Design review of a minibinder against an Actinomycetes NADPH-dependent oxidoreductase

An exposed isoleucine marks the middle of this site on the target, an NADPH-dependent oxidoreductase from Actinomycetes. It shares a helix with small alanines, making a nonpolar patch with an arginine toward one end and an aspartate toward the other. A proline and a leucine from a neighbouring loop lie alongside.

Target sequence: MPGPPHRSNHPAPQVVLIGGSLCASSRTGRLAVWCAGRCAEEGAVVTCLRGADLELPFYRPHRGDGPQRVPRIVAALARADGVVLLSPTYHGTVSGLLKNALDYANDLADAREPFLSDRPIGCVAISSGEQGAHSTLATLRTIAHALRGWPTPLGLALSGERAELDTTGAPADPRTRAALEILLDQVLVAARRRVRPTVAGARR

Starting minibinder, 72 residues: MTERERGERAARRFARRLEELKRLAREGDPRAEALFQELLEVTMGSKYIRRNHPGLMVQFFEVMDQGDAAKS

The predicted pose of the binder on its target:
Amino acid sequence: MPGPPHRSNHPAPQVVLIGGSLCASSRTGRLAVWCAGRCAEEGAVVTCLRGADLELPFYRPHRGDGPQRVPRIVAALARADGVVLLSPTYHGTVSGLLKNALDYANDLADAREPFLSDRPIGCVAISSGEQGAHSTLATLRTIAHALRGWPTPLGLALSGERAELDTTGAPADPRTRAALEILLDQVLVAARRRVRPTVAGARR
Amino acid sequence: MTERERGERAARRFARRLEELKRLAREGDPRAEALFQELLEVTMGSKYIRRNHPGLMVQFFEVMDQGDAAKS
């Protein structure tokens, strides 16, 4: 009966979250879902990719003559107004799974907005050790920049107890939860700027 | 006073309190925890500082990392 109280003069931002782990019950996957819920509560249209969504062939930049199928991740990134990347740490860096998935952004080279151009990108690294978390975060931010995106000022390197989740998938540590909320807000603020008001200057 | 002016005054107060927090944390002063929680409540209760001063957010949560290193 009562509709949403917020009267919108512009469409909701689309946010793509990618949890770079195949195991649906992994900390990375569960945290990605929690972050997606938080973005949705703030009015974003969310797409959360994890687990089987990232089971892609090794990326091939020069495919043969056969028909090409657009993977769901490519379609999602093409529409994204903001992106959140979450990765476990394997051998000091991002998971191979996440890296392979992001290589598919090369299929957007000829898009109106190539790769992830001008999109805000939140970066979250998860590791058993503090040093691994920081090195993985640095790699995520480098990838975001190389894809022509704008890594948010706050990035998070989570390790030890700060990386633990409760039974609902929320960060168990209230400081981690607060930091994530602020990181997501940085993504959402910038993503909303991309979405044009119907009354003020047109962009799409 | 406009909302922007009120917000910027609040941001300057936050920045001064953040410098105090950094000092207490470096000294291992147990009051650092209470001040961190106070500033956390300010950021979570008002979106102006979070949205308009992302650099302060980076500095603020870096204190969390420093505190963890000191405890380990």
């Amino acid at each position: 009966m009562p509709g949403p109280p917020h009267r919108s003069n512009h469409p909701a931002p689309q946010v793509v979250l990618i949890g770079g782990s195949l195991c649906a019950s992994s900390r990375t996957g569960r945290l990605a879902v929690w972050c997606a819920g938080r973005c949705a509560e703030e009015g974003a249209v969310v797409t959360c990719l994890r687990g089987a969504d990232l089971e892609l062939p090794f990326y091939r930049p020069h495919r043969g003559d056969g028909p090409q199928r657009v993977p769901r991740i490519v379609a999602a990134l093409a529409r994204a107004d903001g992106v959140v990347l979450l990765s476990p740490t394997y051998h000091g860096t991002v998971s191979g799974l996440l890296k392979n998935a992001l290589d598919y952004a090369n299929d957007l080279a000829d898009a109106r907005e190539p790769f992830l151009s001008d999109r805000p990108i939140g970066c979250v690294a998860i590791s058993s050790g503090e040093q691994g978390a920081h090195s993985t975060l640095a790699t995520l931010r480098t990838i975001a920049h190389a894809l022509r995106g704008w890594p948010t000022p706050l990035g998070l390197a989570l390790s030890g107890e700060r990386a633990e989740l409760d039974t609902t998938g929320a960060p168990a540590d209230p400081r981690t939860r607060a930091a994530l909320e602020i990181l997501l807000d940085q993504v959402l603020v910038a993503a909303r700027r991309r979405v044009r008001p119907t009354v003020a200057g047109a962009r799409r | 006073m406009t909302e922007r002016e009120r917000g910027e005054r609040a941001a300057r107060r936050f920045a001064r309190r953040l410098e105090e927090l950094k000092r207490l944390a470096r000294e291992g002063d147990p009051r650092a925890e209470a001040l961190f929680q106070e500033l956390l409540e300010v950021t979570m209760g008002s979106k102006y500082i979070r949205r308009n001063h992302p650099g302060l957010m980076v500095q603020f949560f870096e204190v969390m990392d420093q505190g963890d290193a000191a405890k380990s």

Every structure and every effect on binding described here is computed, not measured.

In the starting design, the binder's helix 2 follows the target helix, with E33 and F36 at target R175, L40 on A178, and M44 across A178, E181 and I182. Helix 3 brings R50 to target I182 and D185. Helix 4 covers the target's loop residues P153 and L154, touches I182 and extends to R162. Each variant is made from the working design, the best so far, and is compared with it.

The mutation R50D, in helix 3, comes out behind the starting design in the prediction. The binder's arginine lies against target I182 and forms a salt bridge with D185. With aspartate there is no reliable placement of the binder, so its new contacts cannot be read. A short acidic side chain probably gives up the packing and also puts a like charge near D185.

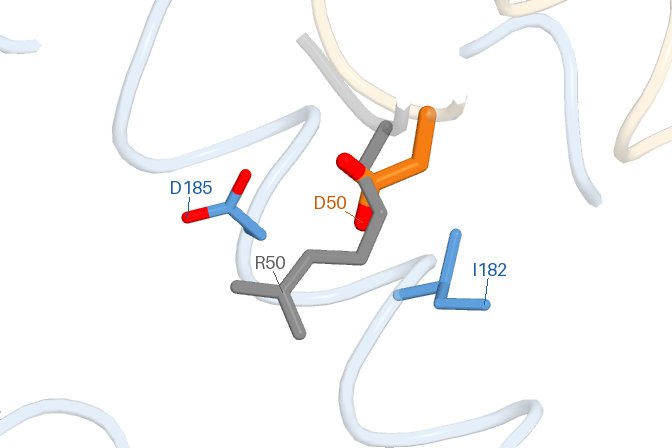
R50D beside target I182 and D185, with the old side chain in gray, the new one in orange and target residues in blue. These views use one predicted model apiece and draw its polar contacts as dashes; only those that persist from model to model count as bonds in the text.

R50K, at the same position, also falls behind, and the starting design stays. Lysine keeps the positive charge, yet the modelled complex is again uncertain. Together with the aspartate result, this suggests that charge alone is insufficient: arginine's reach and broad guanidinium group may be what lets it span target I182 and D185.

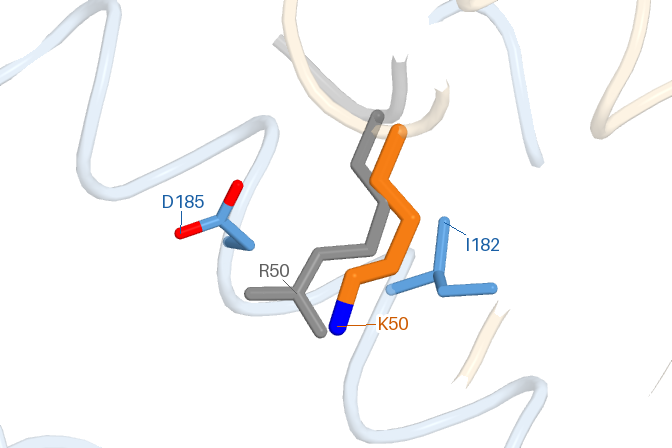
R50K beside target I182 and D185.

With D68E, in helix 4, the prediction is about level, and the mutation is not kept. The aspartate rests against target R162 and forms a salt bridge with it. The longer glutamate loses those contacts and approaches the like charge of target E130. That looks unfavourable, so the contacts do not explain the even result.

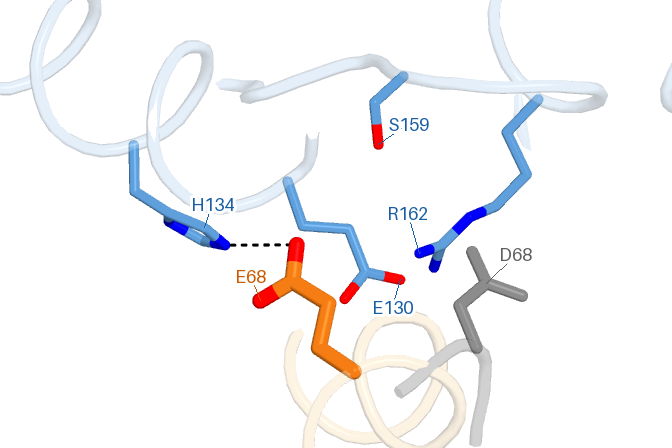
D68E with target E130, H134, S159 and R162, the old binder laid onto the new pose.

G67L, also in helix 4, comes out ahead and becomes the working design. Neither glycine nor leucine holds a consistent contact with the target, but other binder residues shift. D65 gains a salt bridge with target R162, and D68 gains one with R175 while no longer resting against R162. E33 loses its bridge to R175. Leucine favours a helix much more than glycine does, so a steadier helix 4 is a plausible cause.

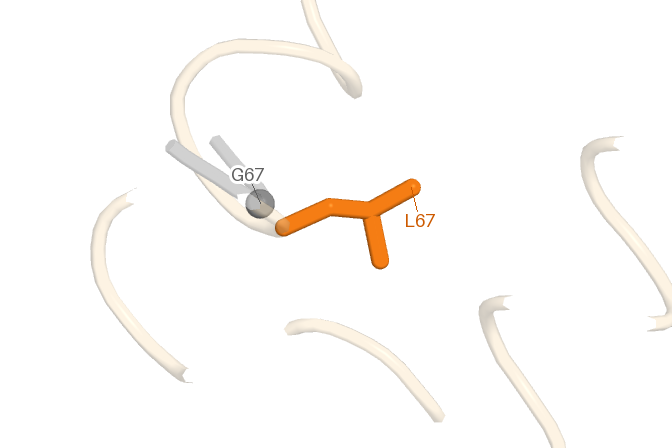
G67L, with no target residue close enough to be drawn.

The helix 2 mutation L40V puts the variant behind the working design. Leucine sits against target A178, whereas valine only grazes it, and added contact between binder M44 and target E181 does not compensate. Alanine projects very little from its helix, so the binder likely has to supply the reach, and valine is a carbon shorter.

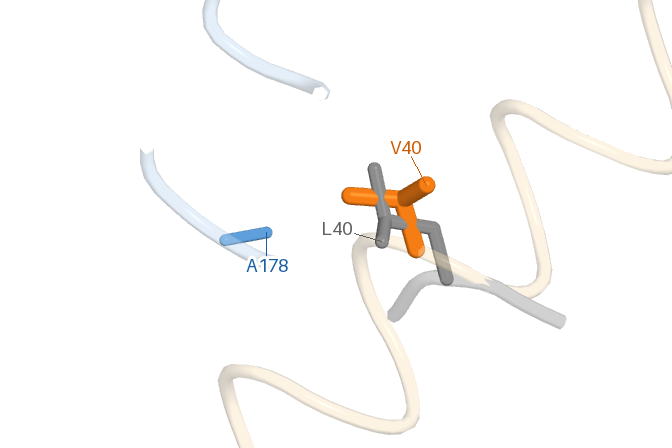
L40V beside target A178.

F36Y, a turn earlier in helix 2, comes out behind in the prediction. Both rings lie against target R175, and binder R51 picks up a contact with target D185, so no lost contact accounts for the result. The added hydroxyl may be costly to shield from water here. Phenylalanine stays.

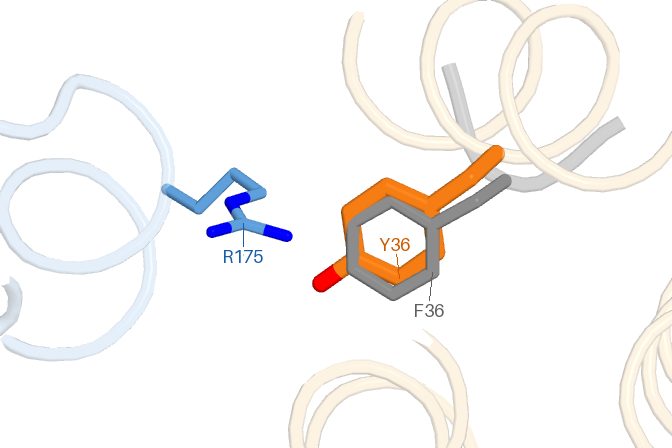
F36Y beside target R175.

D68E, now on the G67L background, ends up roughly even with the working design and is set aside. Here the aspartate has salt bridges to target R162 and R175. Glutamate only leans on R162, while binder E33 recovers its bridge to R175. One acidic residue taking over from another may explain why so little changes overall.

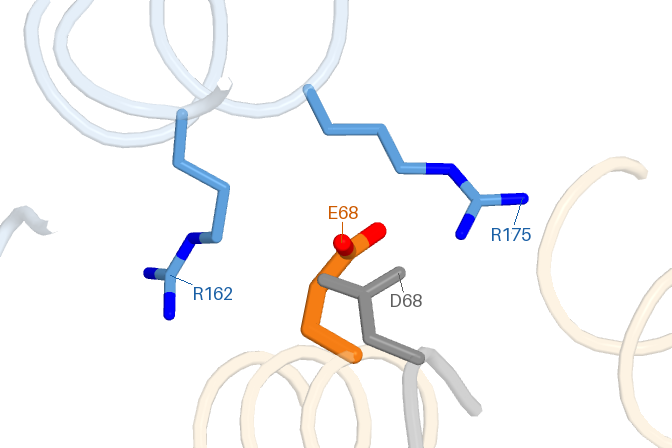
D68E with target R162 and R175.

The variant carrying M44H, in helix 2, falls behind. Methionine covers target A178 and I182, while histidine makes no lasting contact with the target. A flexible, nonpolar chain can mould itself to this patch, which a rigid and more polar ring presumably cannot do.

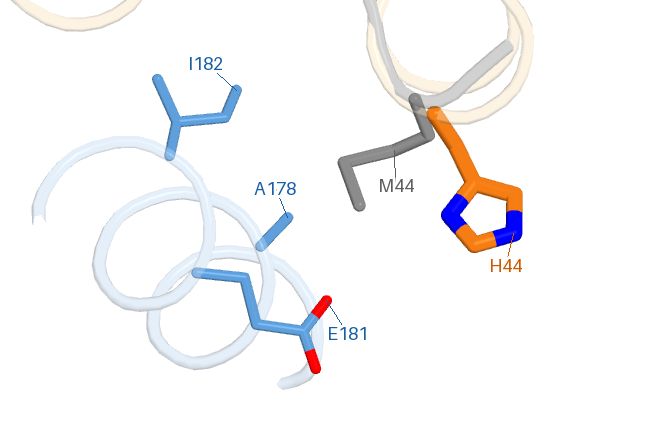
M44H with target A178, E181 and I182.

M57E, in helix 4, comes out far behind in the prediction. The methionine rests on target I182, and with glutamate the binder has no dependable modelled position. The likely problem is a carboxylate brought against a nonpolar surface, where it would shed water with no positive partner to repay the cost.

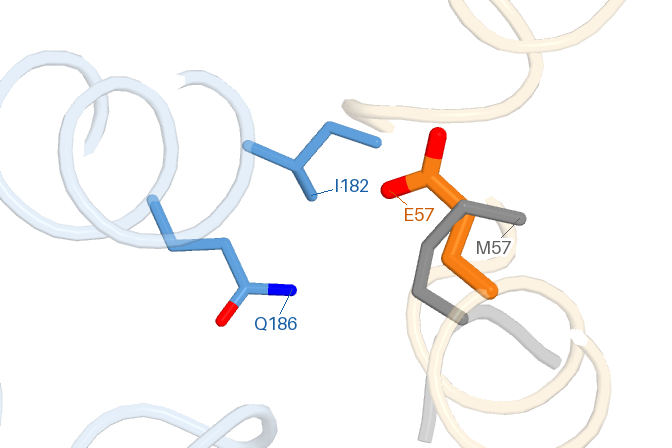
M57E beside target I182 and Q186.

F61Y, a turn further along helix 4, also lands far behind. The phenylalanine fits among target L154, A178, A179 and I182, where the loop meets the helix. The tyrosine complex is too uncertain to interpret. Since the only addition is a hydroxyl, the inference is that this hydrophobic pocket lacks the room or the hydrogen-bonding partner for one.

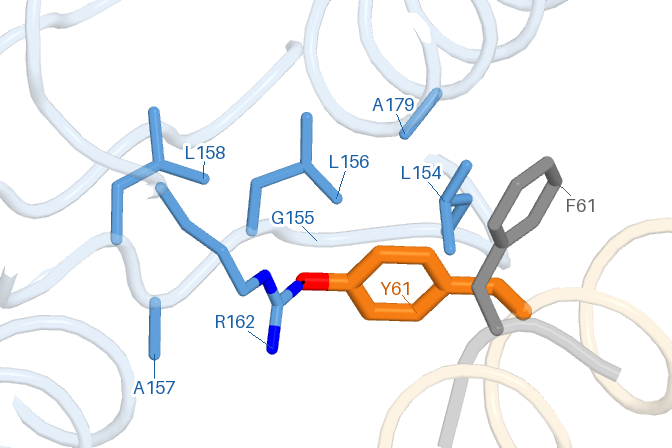
F61Y with target residues L154 to L158, R162 and A179.

Q37D, in helix 2, moves the prediction ahead and is carried forward with G67L. Glutamine only brushes target R175, whereas aspartate forms a salt bridge with it. Binder E33 also gains a salt bridge and a backbone hydrogen bond to R175, as D68 lets go of that arginine. Elsewhere, binder M44 gains contact with target E181, and binder D65 is no longer close to the like charge of target E130. Positions 33 and 37 lie a helical turn apart, and acids at both appear well placed to share the arginine.

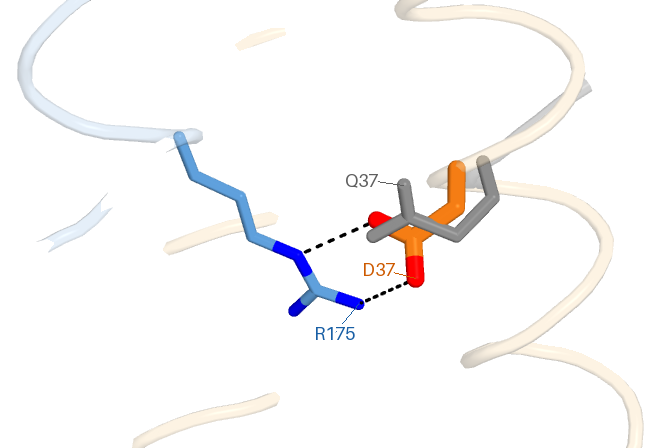
Q37D beside target R175.

The double mutation M57V/Q66A, in helix 4, comes out ahead, and both changes join the working design. Valine makes only light contact with target I182, where methionine sat against it, and position 66 has no regular target contact before or after. Binder D65 gains a hydrogen bond to target H134 but is again near E130, and M44 loses its contact with target E181. These shifts offer no clear explanation, and neither mutation is tested alone, so the credit cannot be assigned. Position 57 does seem to accept a smaller nonpolar residue, which points to charge as the trouble with M57E.

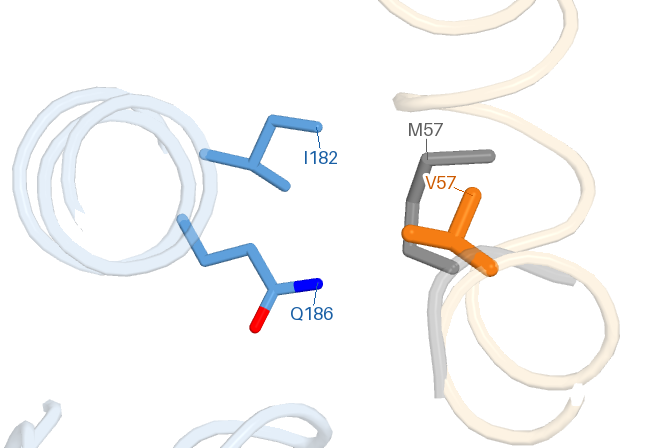
M57V beside target I182 and Q186.

T2S, in the loop at the binder's N terminus, leaves the prediction essentially unchanged and is not adopted. Neither residue settles against the target, and little effect is expected from exchanging similar small polar side chains away from the interface.

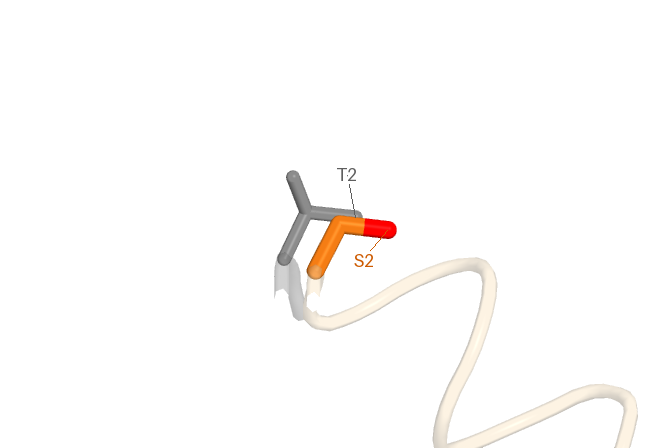
T2S, with no target residue close enough to be drawn.

F36Y, made on the current working design, again comes out behind. As before, either ring lies against target R175, and the contacts leave the difference unexplained. The same outcome with and without the neighbouring D37 suggests that the preference for phenylalanine belongs to the position itself.

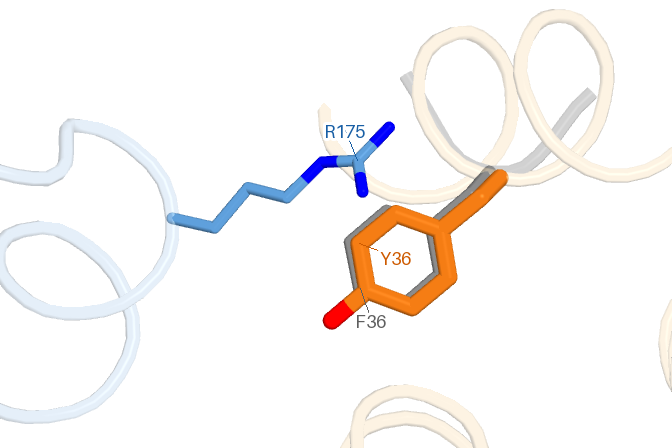
F36Y next to target R175.

With T43L, in helix 2, the variant comes out ahead in the prediction and becomes the working design. Threonine scarcely reaches target I182, while leucine presses against it. Binder R50 also regains its salt bridge with target D185, although V58 loses contact with target L154 and D65 loses its hydrogen bond to H134. A larger nonpolar side chain probably covers the isoleucine better, and leucine also suits a helix better than threonine does.

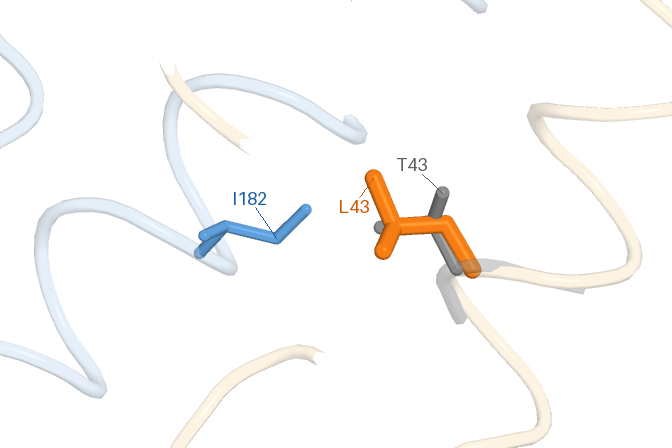
T43L beside target I182.

The best design of the series carries Q37D/T43L/M57V/Q66A/G67L. It comes out far ahead of the start in the prediction, and its interface is modelled with confidence.

Final sequence: MTERERGERAARRFARRLEELKRLAREGDPRAEALFDELLEVLMGSKYIRRNHPGLVVQFFEVMDALDAAKS

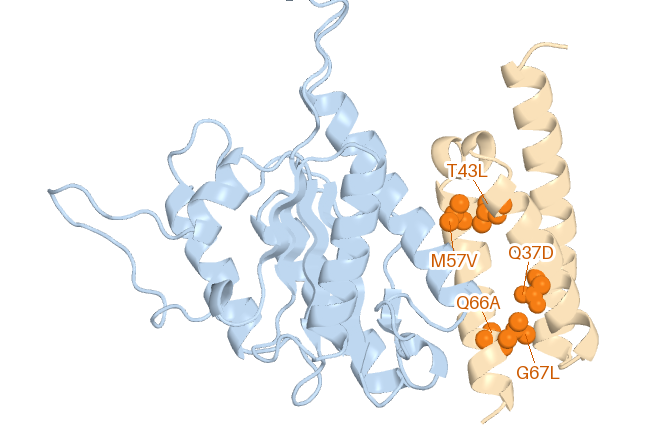
The whole final complex, with the target in pale blue, the binder in pale orange and the side chains that differ from the start as orange spheres.

For this target, the predictions favour a nonpolar centre over A178, A179, I182 and L154. On the binder, that means leucine at 40 and 43, methionine at 44 and phenylalanine at 61, with P54 and V58 covering target P153 at the edge. Position 57 accepts methionine or, alongside A66, valine. Leucine is favoured over glycine at 67, possibly because it supports the helix.

Around that centre, the predictions favour complementary charges. Target R175 takes the binder's acids E33 and D37, with F36, L40 and M64 lying against it. Target R162 pairs with binder D68, where glutamate fares about equally. Target D185 pairs with binder R50 and R51, although R51, which also rests on target V189, remains near the like charge of R192 and is untested by mutation.

The changes to avoid most, by predicted binding, are glutamate at 57 and tyrosine at 61, both of which bring polar groups to the nonpolar centre. The predictions also disfavour tyrosine at 36, the shorter valine at 40, histidine at 44, and either aspartate or lysine in place of the arginine at 50.